Biochemist: What surface of the target does this nanobody cover?

Structural biologist: A patch of gamma-glutamylcyclotransferase from Rhodobacterales, made of loops with short stretches of helix and strand, and rich in aromatic residues and prolines. The structures are modelled, so every binding effect we discuss is a prediction, not a measurement.

Biochemist: The target sequence is MPGLTGIDLVFVYGTLRPAVAHAAAARHLLREAQVLGPATVAGRLYLLSWYPGLVAARAAGDQVRGDLLALPAGSSLLKALDAYEGYDPAVPAASPFRRECREVTGPQGRVAAWLYAWHGPLEGARRIPSGDFISWEG

The starting binder is QVQLAESGGGLVQPGGSLRLSCSASGGLSGIWSVGWYRQAPGKQRELVASIRLPGLPGTNYADSVKGRFTISRDNVEKRVYLEMNNLKPEDTAVYYCNALYGSKEYWGQGTQVTVSS

Predicted structure:
């Protein structure tokens, strides 16, 4: 377990961020996780619908702002997060959001964390230049 | 390849109702989301309503249609519907069904909705 799948952190940048998690299911998931505080990851943020998508950085300084969550040991919370995002690990190609492990800068420095990256289309999507879904006013 | 078919468009008086239907070849299995878009003459195509199919249920509506339109899915008939109530002349447009599967979008041919007295 240590070293291979020792990742117990999740970076959230959209509808699961504590400040905007208004849906009952989102609030339920957040009560089961420990919110560690604000974090950033290299990448770009696009407004896809009522929810944003994170894609790879294309320039130095491209950042996405979010929050870092700790998953309880032995919990099924990661599986519940997969379900919330509509990600099926048995059929990843059918899911436009895919769970990936990335280096994230959190409150205690750089750490490895899970996140859900967008692999779907971007044509017509508006970039959020700040990388911050919470302060987006489009 | 996903092929989409819309139905239910037509001519209706202001205040009337229509139900649009969208079906996909092979049914709804594997489709991430279905959206209804509309395009009026001289205007850009705009999102009207969308429904996320896998995972946590979620719907979204344009402000101009909130409280009047309802998007829903029927798992038995394997269709997505747009129920349009209290229709107004500004709702006149070609309505398109859009589906997202994996990294690709698929579009139907469109169905005309005309609201006129």
């Amino acid at each position: 377990m240590p070293g291979l799948t020792g990742i117990d952190l999740v970076f959230v940048y959209g509808t699961l961020r504590p400040a905007v998690a208004h849906a009952a299911a989102a609030r339920h998931l957040l009560r089961e996780a420990q919110v560690l505080g604000p974090a950033t990851v290299a990448g770009r943020l696009y407004l896809l619908s009522w929810y944003p998508g994170l894609v790879a950085a294309r320039a130095a300084g491209d950042q996405v702002r979010g929050d870092l969550l700790a998953l309880p040991a032995g919990s099924s919370l990661l599986k519940a997060l997969d379900a919330y995002e509509g990600y099926d690990p048995a059929v990843p190609a059918a899911s436009p959001f895919r769970r990936e492990c990335r280096e994230v800068t959190g409150p205690q420095g750089r750490v490895a964390a899970w996140l859900y990256a967008w692999h779907g289309p971007l044509e017509g999507a508006r970039r959020i230049p700040s990388g911050d879904f919470i302060s987006w006013e489009g | 390849q996903v092929q989409l078919a819309e139905s239910g468009g037509g001519l209706v008086q202001p205040g009337g109702s229509l139900r649009l239907s969208c079906s996909a070849s092979g049914g709804l299995s594997g489709i991430w989301s279905v959206g209804w878009y509309r395009q009026a003459p001289g205007k850009q195509r705009e999102l009207v309503a969308s429904i996320r199919l896998p995972g946590l249920p979620g719907t979204n509506y344009a402000d101009s249609v909130k409280g009047r339109f309802t998007i829903s899915r029927d798992n038995v008939e394997k269709r997505v519907y747009l129920e349009m109530n209290n229709l107004k002349p500004e709702d006149t447009a070609v309505y398109y069904c859009n589906a997202l599967y994996g990294s690709k979008e698929y579009w139907g041919q469109g169905t005309q909705v005309t609201v006129s007295s």

Numbering is sequential along each chain, with no antibody scheme. Each design edits the template, meaning the best binder so far. In CDR2, Gly55 grazes target Ala83 and Gly86. How does G55Q change affinity?

Structural biologist: It probably lowers it. The model cannot place this design reliably. The turn may need glycine's flexibility or lack room for a side chain.

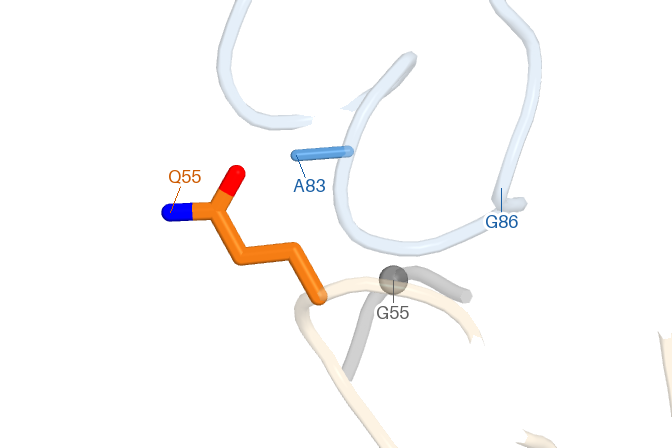
G55Q near target Ala83 and Gly86, with the old side chain gray, the new one orange and target residues blue. Throughout, dashed lines are the polar contacts of just the one model drawn; some don't hold up in repeat predictions, and the text doesn't count them.

Biochemist: Trp32 in CDR1 rests against target Glu85, Gly86, Pro96 and Phe97. How does W32Y compare with the template?

Structural biologist: It probably underperforms, and its pose is uncertain. Tyrosine keeps a ring, but its hydroxyl may sit poorly on this largely nonpolar patch.

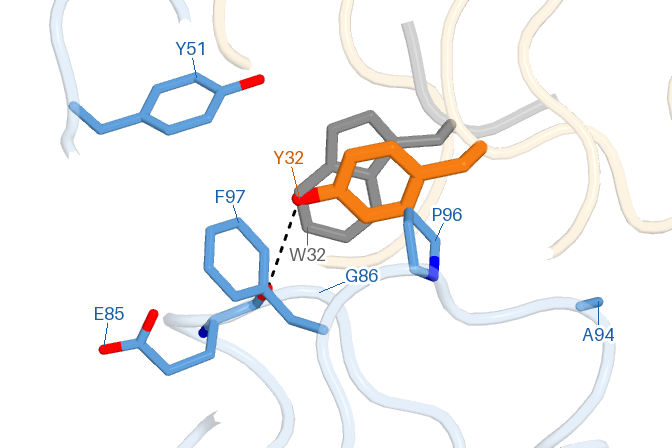
W32Y with target Tyr51, Glu85, Gly86, Pro96 and Phe97.

Biochemist: Leu100 in CDR3 nestles against target Pro96, Trp118 and Pro121. Is L100M worse at binding?

Structural biologist: Yes, far worse in the prediction, with no dependable pose. Methionine is also hydrophobic, so those rings may need leucine's branched shape.

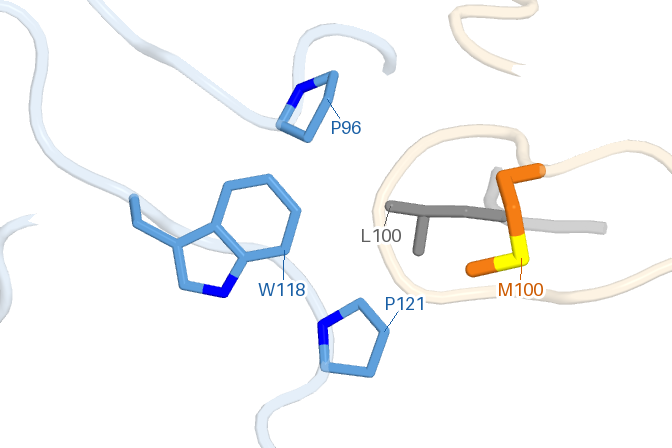
L100M with target Pro96, Trp118 and Pro121.

Biochemist: Back to the binder's Trp32, lying over target Pro96 and Phe97. What does W32Q do to affinity?

Structural biologist: It probably lowers it. The placement is unclear, but a flexible polar amide seems a poor substitute for a flat ring against proline and phenylalanine.

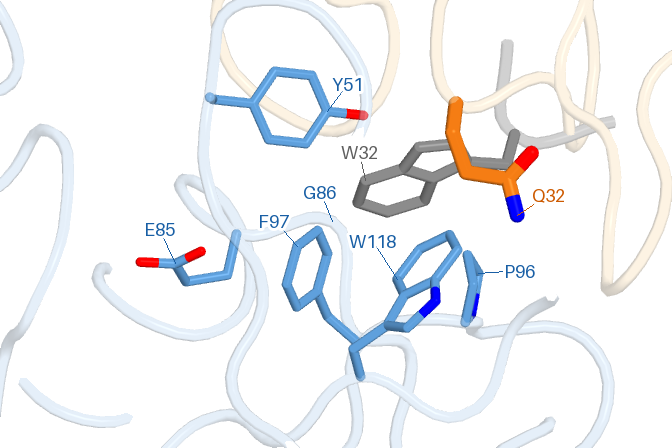
W32Q with target Tyr51, Pro96, Phe97 and Trp118.

Biochemist: Gly30 in CDR1 only brushes target Ala94. How would you rate G30F against the template?

Structural biologist: It probably falls short. No clear binding mode emerges, and so slight an original contact explains little. Losing glycine may alter the loop.

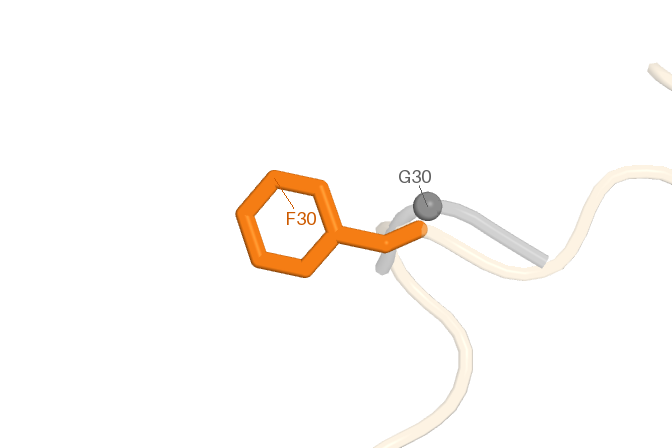
G30F laid onto the earlier design's pose, with no target residue close enough to draw.

Biochemist: G30A+S103G changes that glycine and CDR3's Ser103, which skims target His119, Gly120 and Pro121. Is this design worse?

Structural biologist: Yes, it is predicted to be worse, and its position is unresolved. Either edit could change loop flexibility, and I can't separate their effects.

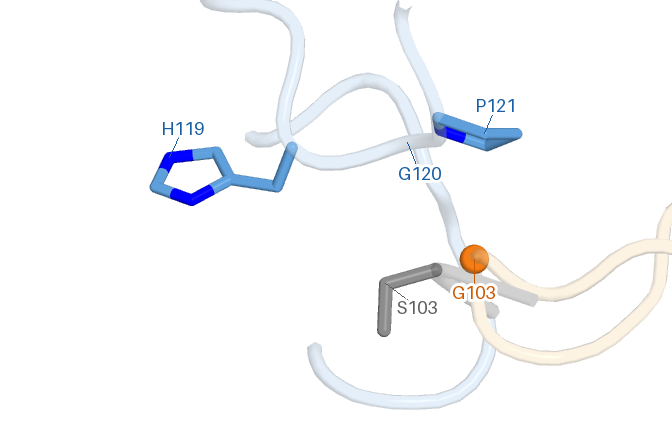
S103G with target His119, Gly120 and Pro121.

Biochemist: How does L100G change affinity, given the leucine's contacts with target Pro96, Trp118 and Pro121?

Structural biologist: It probably lowers it sharply. The model finds no convincing arrangement. Removing the side chain presumably leaves a gap among those rings and loosens CDR3.

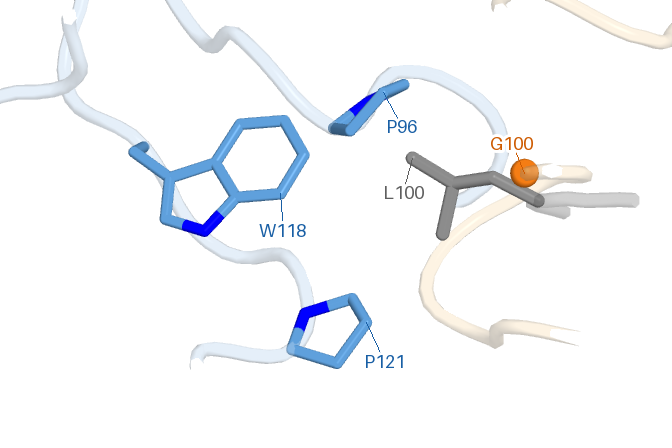
L100G with target Pro96, Trp118 and Pro121.

Biochemist: Gly102 in CDR3 lightly touches target Ala93, Ala94, Pro96 and Gly120. How does G102R compare?

Structural biologist: It probably underperforms the template. Without a trustworthy pose, the contacts give no reason, though this version of the loop may accommodate arginine poorly.

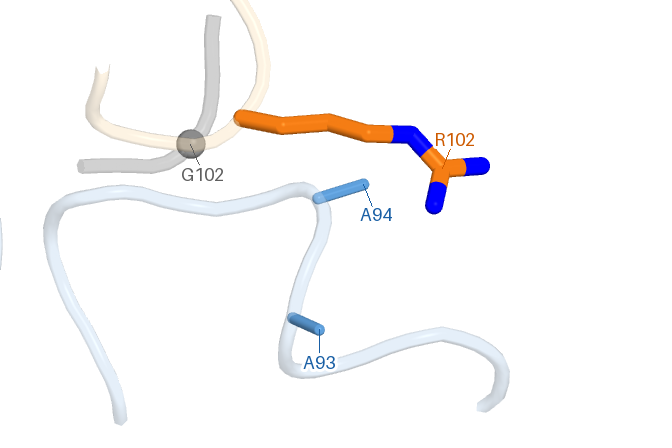
G102R with target Ala93 and Ala94.

Biochemist: Glu105, also in CDR3, leans on target Pro121. Is E105V worse?

Structural biologist: Yes, the prediction is worse, and the docking is uncertain. Valine may be too short to reach the proline as glutamate's methylene groups do.

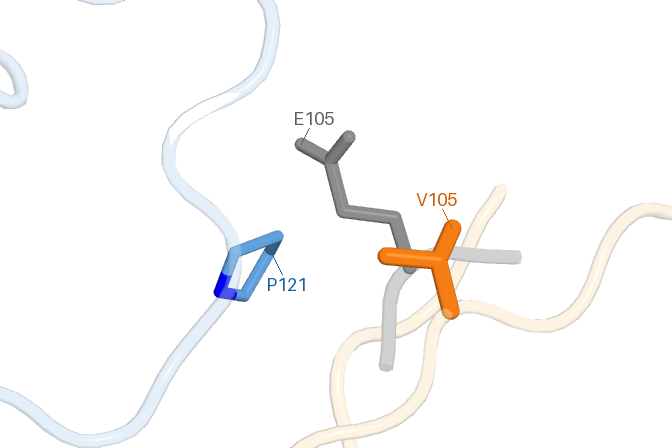
E105V with target Pro121.

Biochemist: G102R+S103V replaces both CDR3 residues that skim the target around Ala94 and Gly120. What happens to affinity?

Structural biologist: It probably rises, and this becomes the template. Arg102 lies against target Ala94 and Val103 against target Gly120, while the binder's Arg52 gains contact with target Tyr51. Arginine alone fared worse, so valine makes the difference in this pairing, perhaps because its branching steadies the loop. Whether valine helps without arginine is unknown.

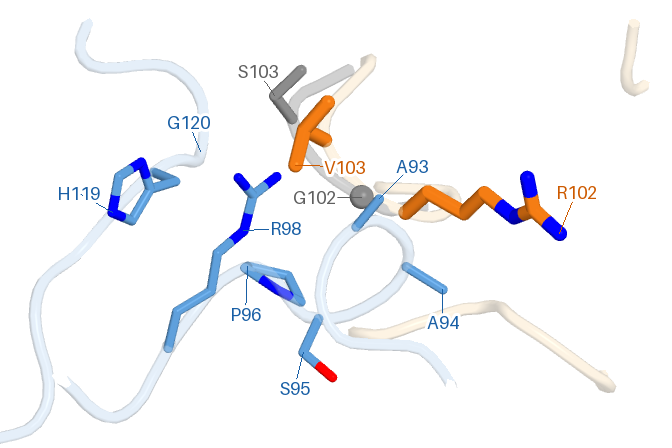
G102R+S103V with target Ala93, Ala94, Pro96, His119 and Gly120.

Biochemist: In this template, Leu100 contacts target Trp118 and Pro121, and Glu105 shares that proline. How does L100A+E105D measure up?

Structural biologist: It probably underperforms by a wide margin, with no reliable placement. Both side chains shorten, likely uncovering the proline. That fits the earlier losses at both positions, but neither edit is isolated.

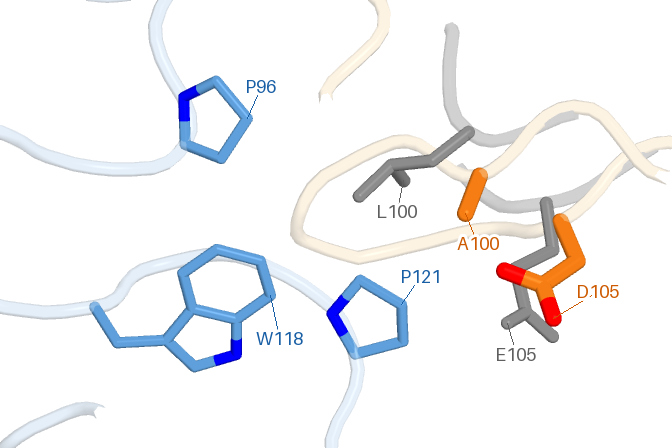
L100A+E105D laid onto the earlier design's pose, with target Pro96, Trp118 and Pro121.

Biochemist: The binder's Gly55 now grazes target Ala83, Tyr84 and Gly86. Is G55L worse?

Structural biologist: Yes, it is predicted to be much worse, and the model settles on no pose. Polar and nonpolar replacements both lose, suggesting that size or backbone geometry matters here.

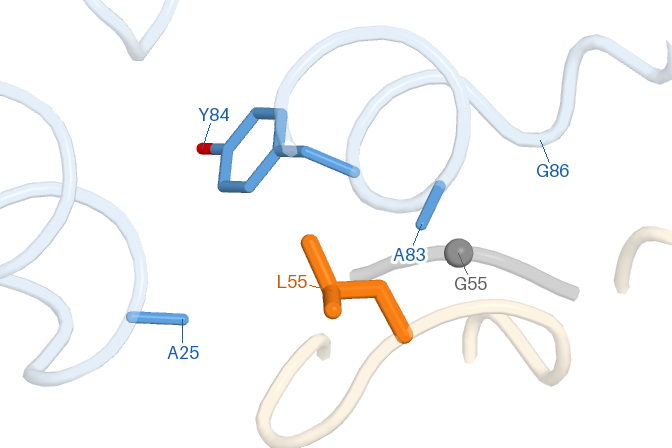
G55L with target Ala25, Ala83, Tyr84 and Gly86.

Biochemist: Leu56 in CDR2 presses against target Tyr84, and their backbones share a hydrogen bond. How does L56I change affinity?

Structural biologist: It probably leaves it about unchanged, so the template stays. Ile56 contacts target Ala25 and Tyr84, but the backbone bond is absent, as is the binder's Val103 contact with target Gly120. Similar hydrophobic bulk may be enough.

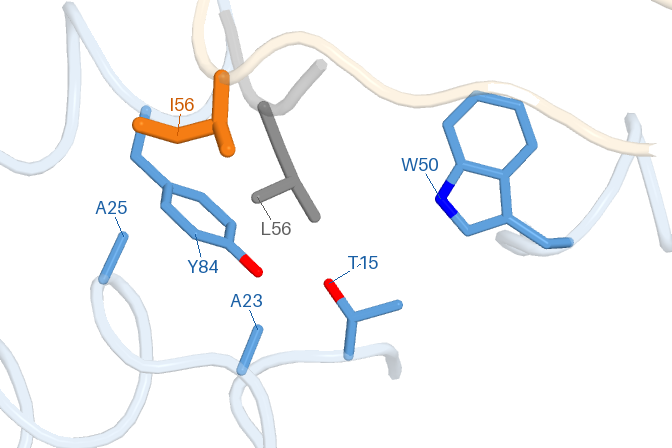
L56I with target Thr15, Ala23, Ala25, Trp50 and Tyr84.

Biochemist: L56D+R102Y replaces the leucine on target Tyr84 and the arginine on target Ala94. How does it compare?

Structural biologist: It probably does far worse than the template, and its pose is doubtful. Putting aspartate's charge against an aromatic surface could be costly, but the new tyrosine may also be responsible.

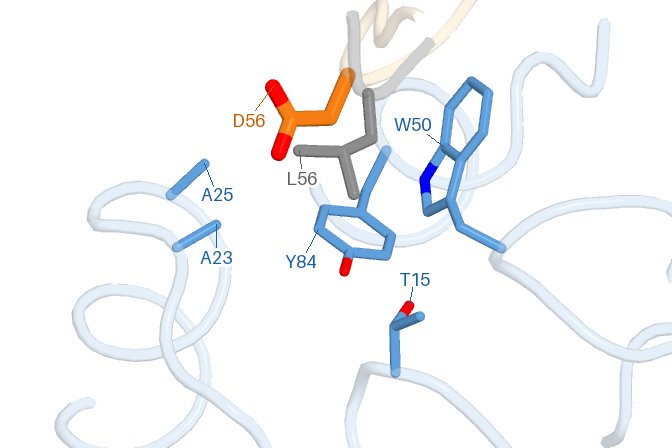
L56D laid onto the earlier design's pose, with target Thr15, Ala23, Ala25, Trp50 and Tyr84.

Biochemist: Ser50 in CDR2 just reaches target Ser49 and Trp50. Is S50Y worse?

Structural biologist: Yes, far worse by prediction, with no well-defined complex. A large ring may crowd the target's tryptophan where serine leaves room.

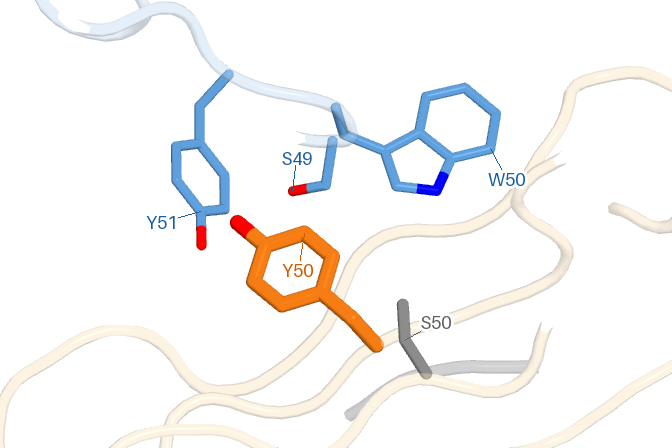
S50Y with target Ser49, Trp50 and Tyr51.

Biochemist: The template's Trp32 hydrogen-bonds to target Tyr51 and covers target Glu85, Gly86, Pro96 and Phe97. What does W32F do to affinity?

Structural biologist: It probably raises it, and the edit is kept. Phe32 gives up the hydrogen bond and sits against target Tyr51, Pro96, Phe97 and Trp118. The binder's Arg52, Pro54 and Leu100 gain contacts with target Phe97, Gly86 and Pro96 respectively, while its Val103 loses target Gly120. A smaller, wholly nonpolar ring seems to fit this aromatic cluster better. That agrees with tyrosine and glutamine losing, though they were on the earlier template.

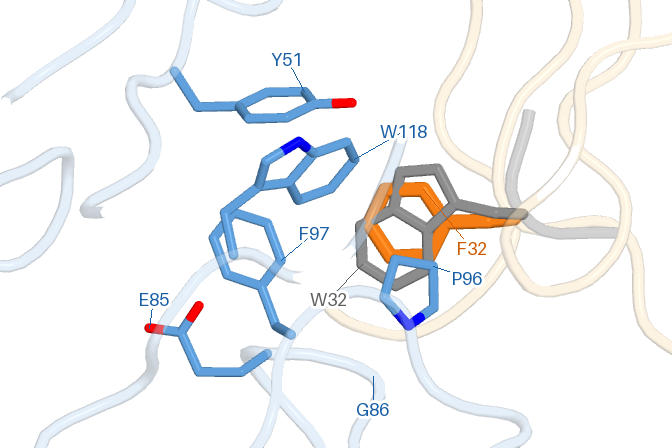
W32F with target Tyr51, Glu85, Gly86, Pro96, Phe97 and Trp118.

Biochemist: Pro54 in CDR2 now rests on target Gly86. How does P54M compare?

Structural biologist: It probably outperforms the template and takes its place. Yet Met54 only grazes target Gly86, and the binder's Arg52 loses target Phe97, so the contacts don't explain the gain. Removing proline's constraint might let the loop relax.

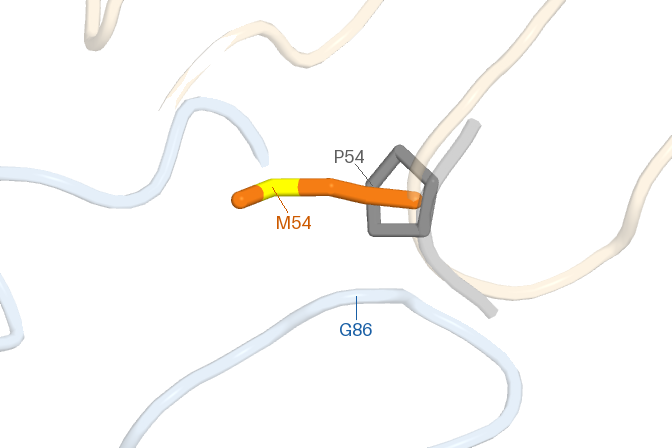
P54M with target Gly86.

Biochemist: Here the binder's Leu56 touches target Thr15, Trp50 and Tyr84, keeping its backbone bond to the tyrosine. Is L56I worse on this template?

Structural biologist: No, they're predicted to be comparable, and leucine stays. Ile56 keeps the bond and the contact with target Tyr84 but loses the other two, suggesting that the tyrosine is the main partner.

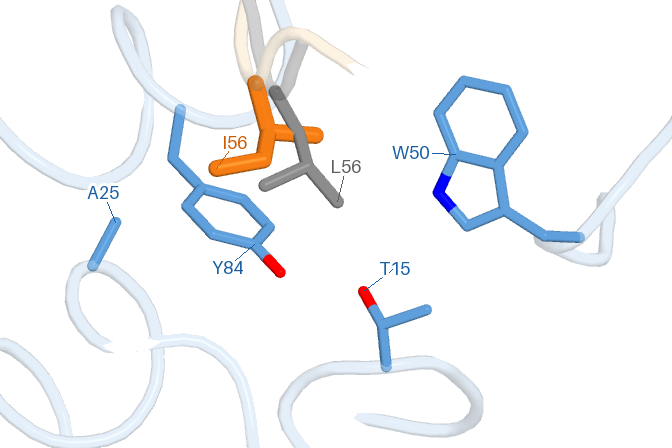
L56I with target Thr15, Ala25, Trp50 and Tyr84.

Biochemist: Which design is best overall?

Structural biologist: The one carrying W32F+P54M+G102R+S103V. It is predicted to bind far better than the start, and its interface is modelled with confidence.

Its sequence is QVQLAESGGGLVQPGGSLRLSCSASGGLSGIFSVGWYRQAPGKQRELVASIRLMGLPGTNYADSVKGRFTISRDNVEKRVYLEMNNLKPEDTAVYYCNALYRVKEYWGQGTQVTVSS

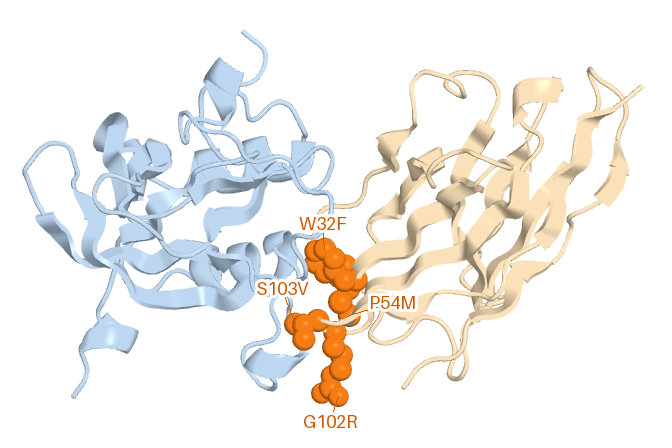
The final complex, with the target pale blue, the binder pale orange and side chains that differ from the start as orange spheres.

Biochemist: So what does this target want from a binder?

Structural biologist: The predictions favor closely fitted nonpolar side chains on its rings. Binder Phe32 and Leu100 share target Pro96 and Trp118, with the phenylalanine also reaching target Phe97 and the leucine target Pro121. Binder position 56 suits leucine or isoleucine against target Tyr84.

Around that core, binder Arg52 contacts target Tyr51 and hydrogen-bonds to the backbone of target Glu85, and framework Asn60 rests on target Trp50, though neither binder residue is varied. Binder Arg102, on target Ala94, is favored with Val103 beside it, and methionine beats proline at binder position 54. Binder Glu105 is preferred to valine on target Pro121, despite the like charge of target Glu123 nearby.

In the binder, the predictions favor keeping Gly30, Ser50 and Gly55 small, and avoiding tyrosine or glutamine at 32 and any shrinking or straightening of Leu100.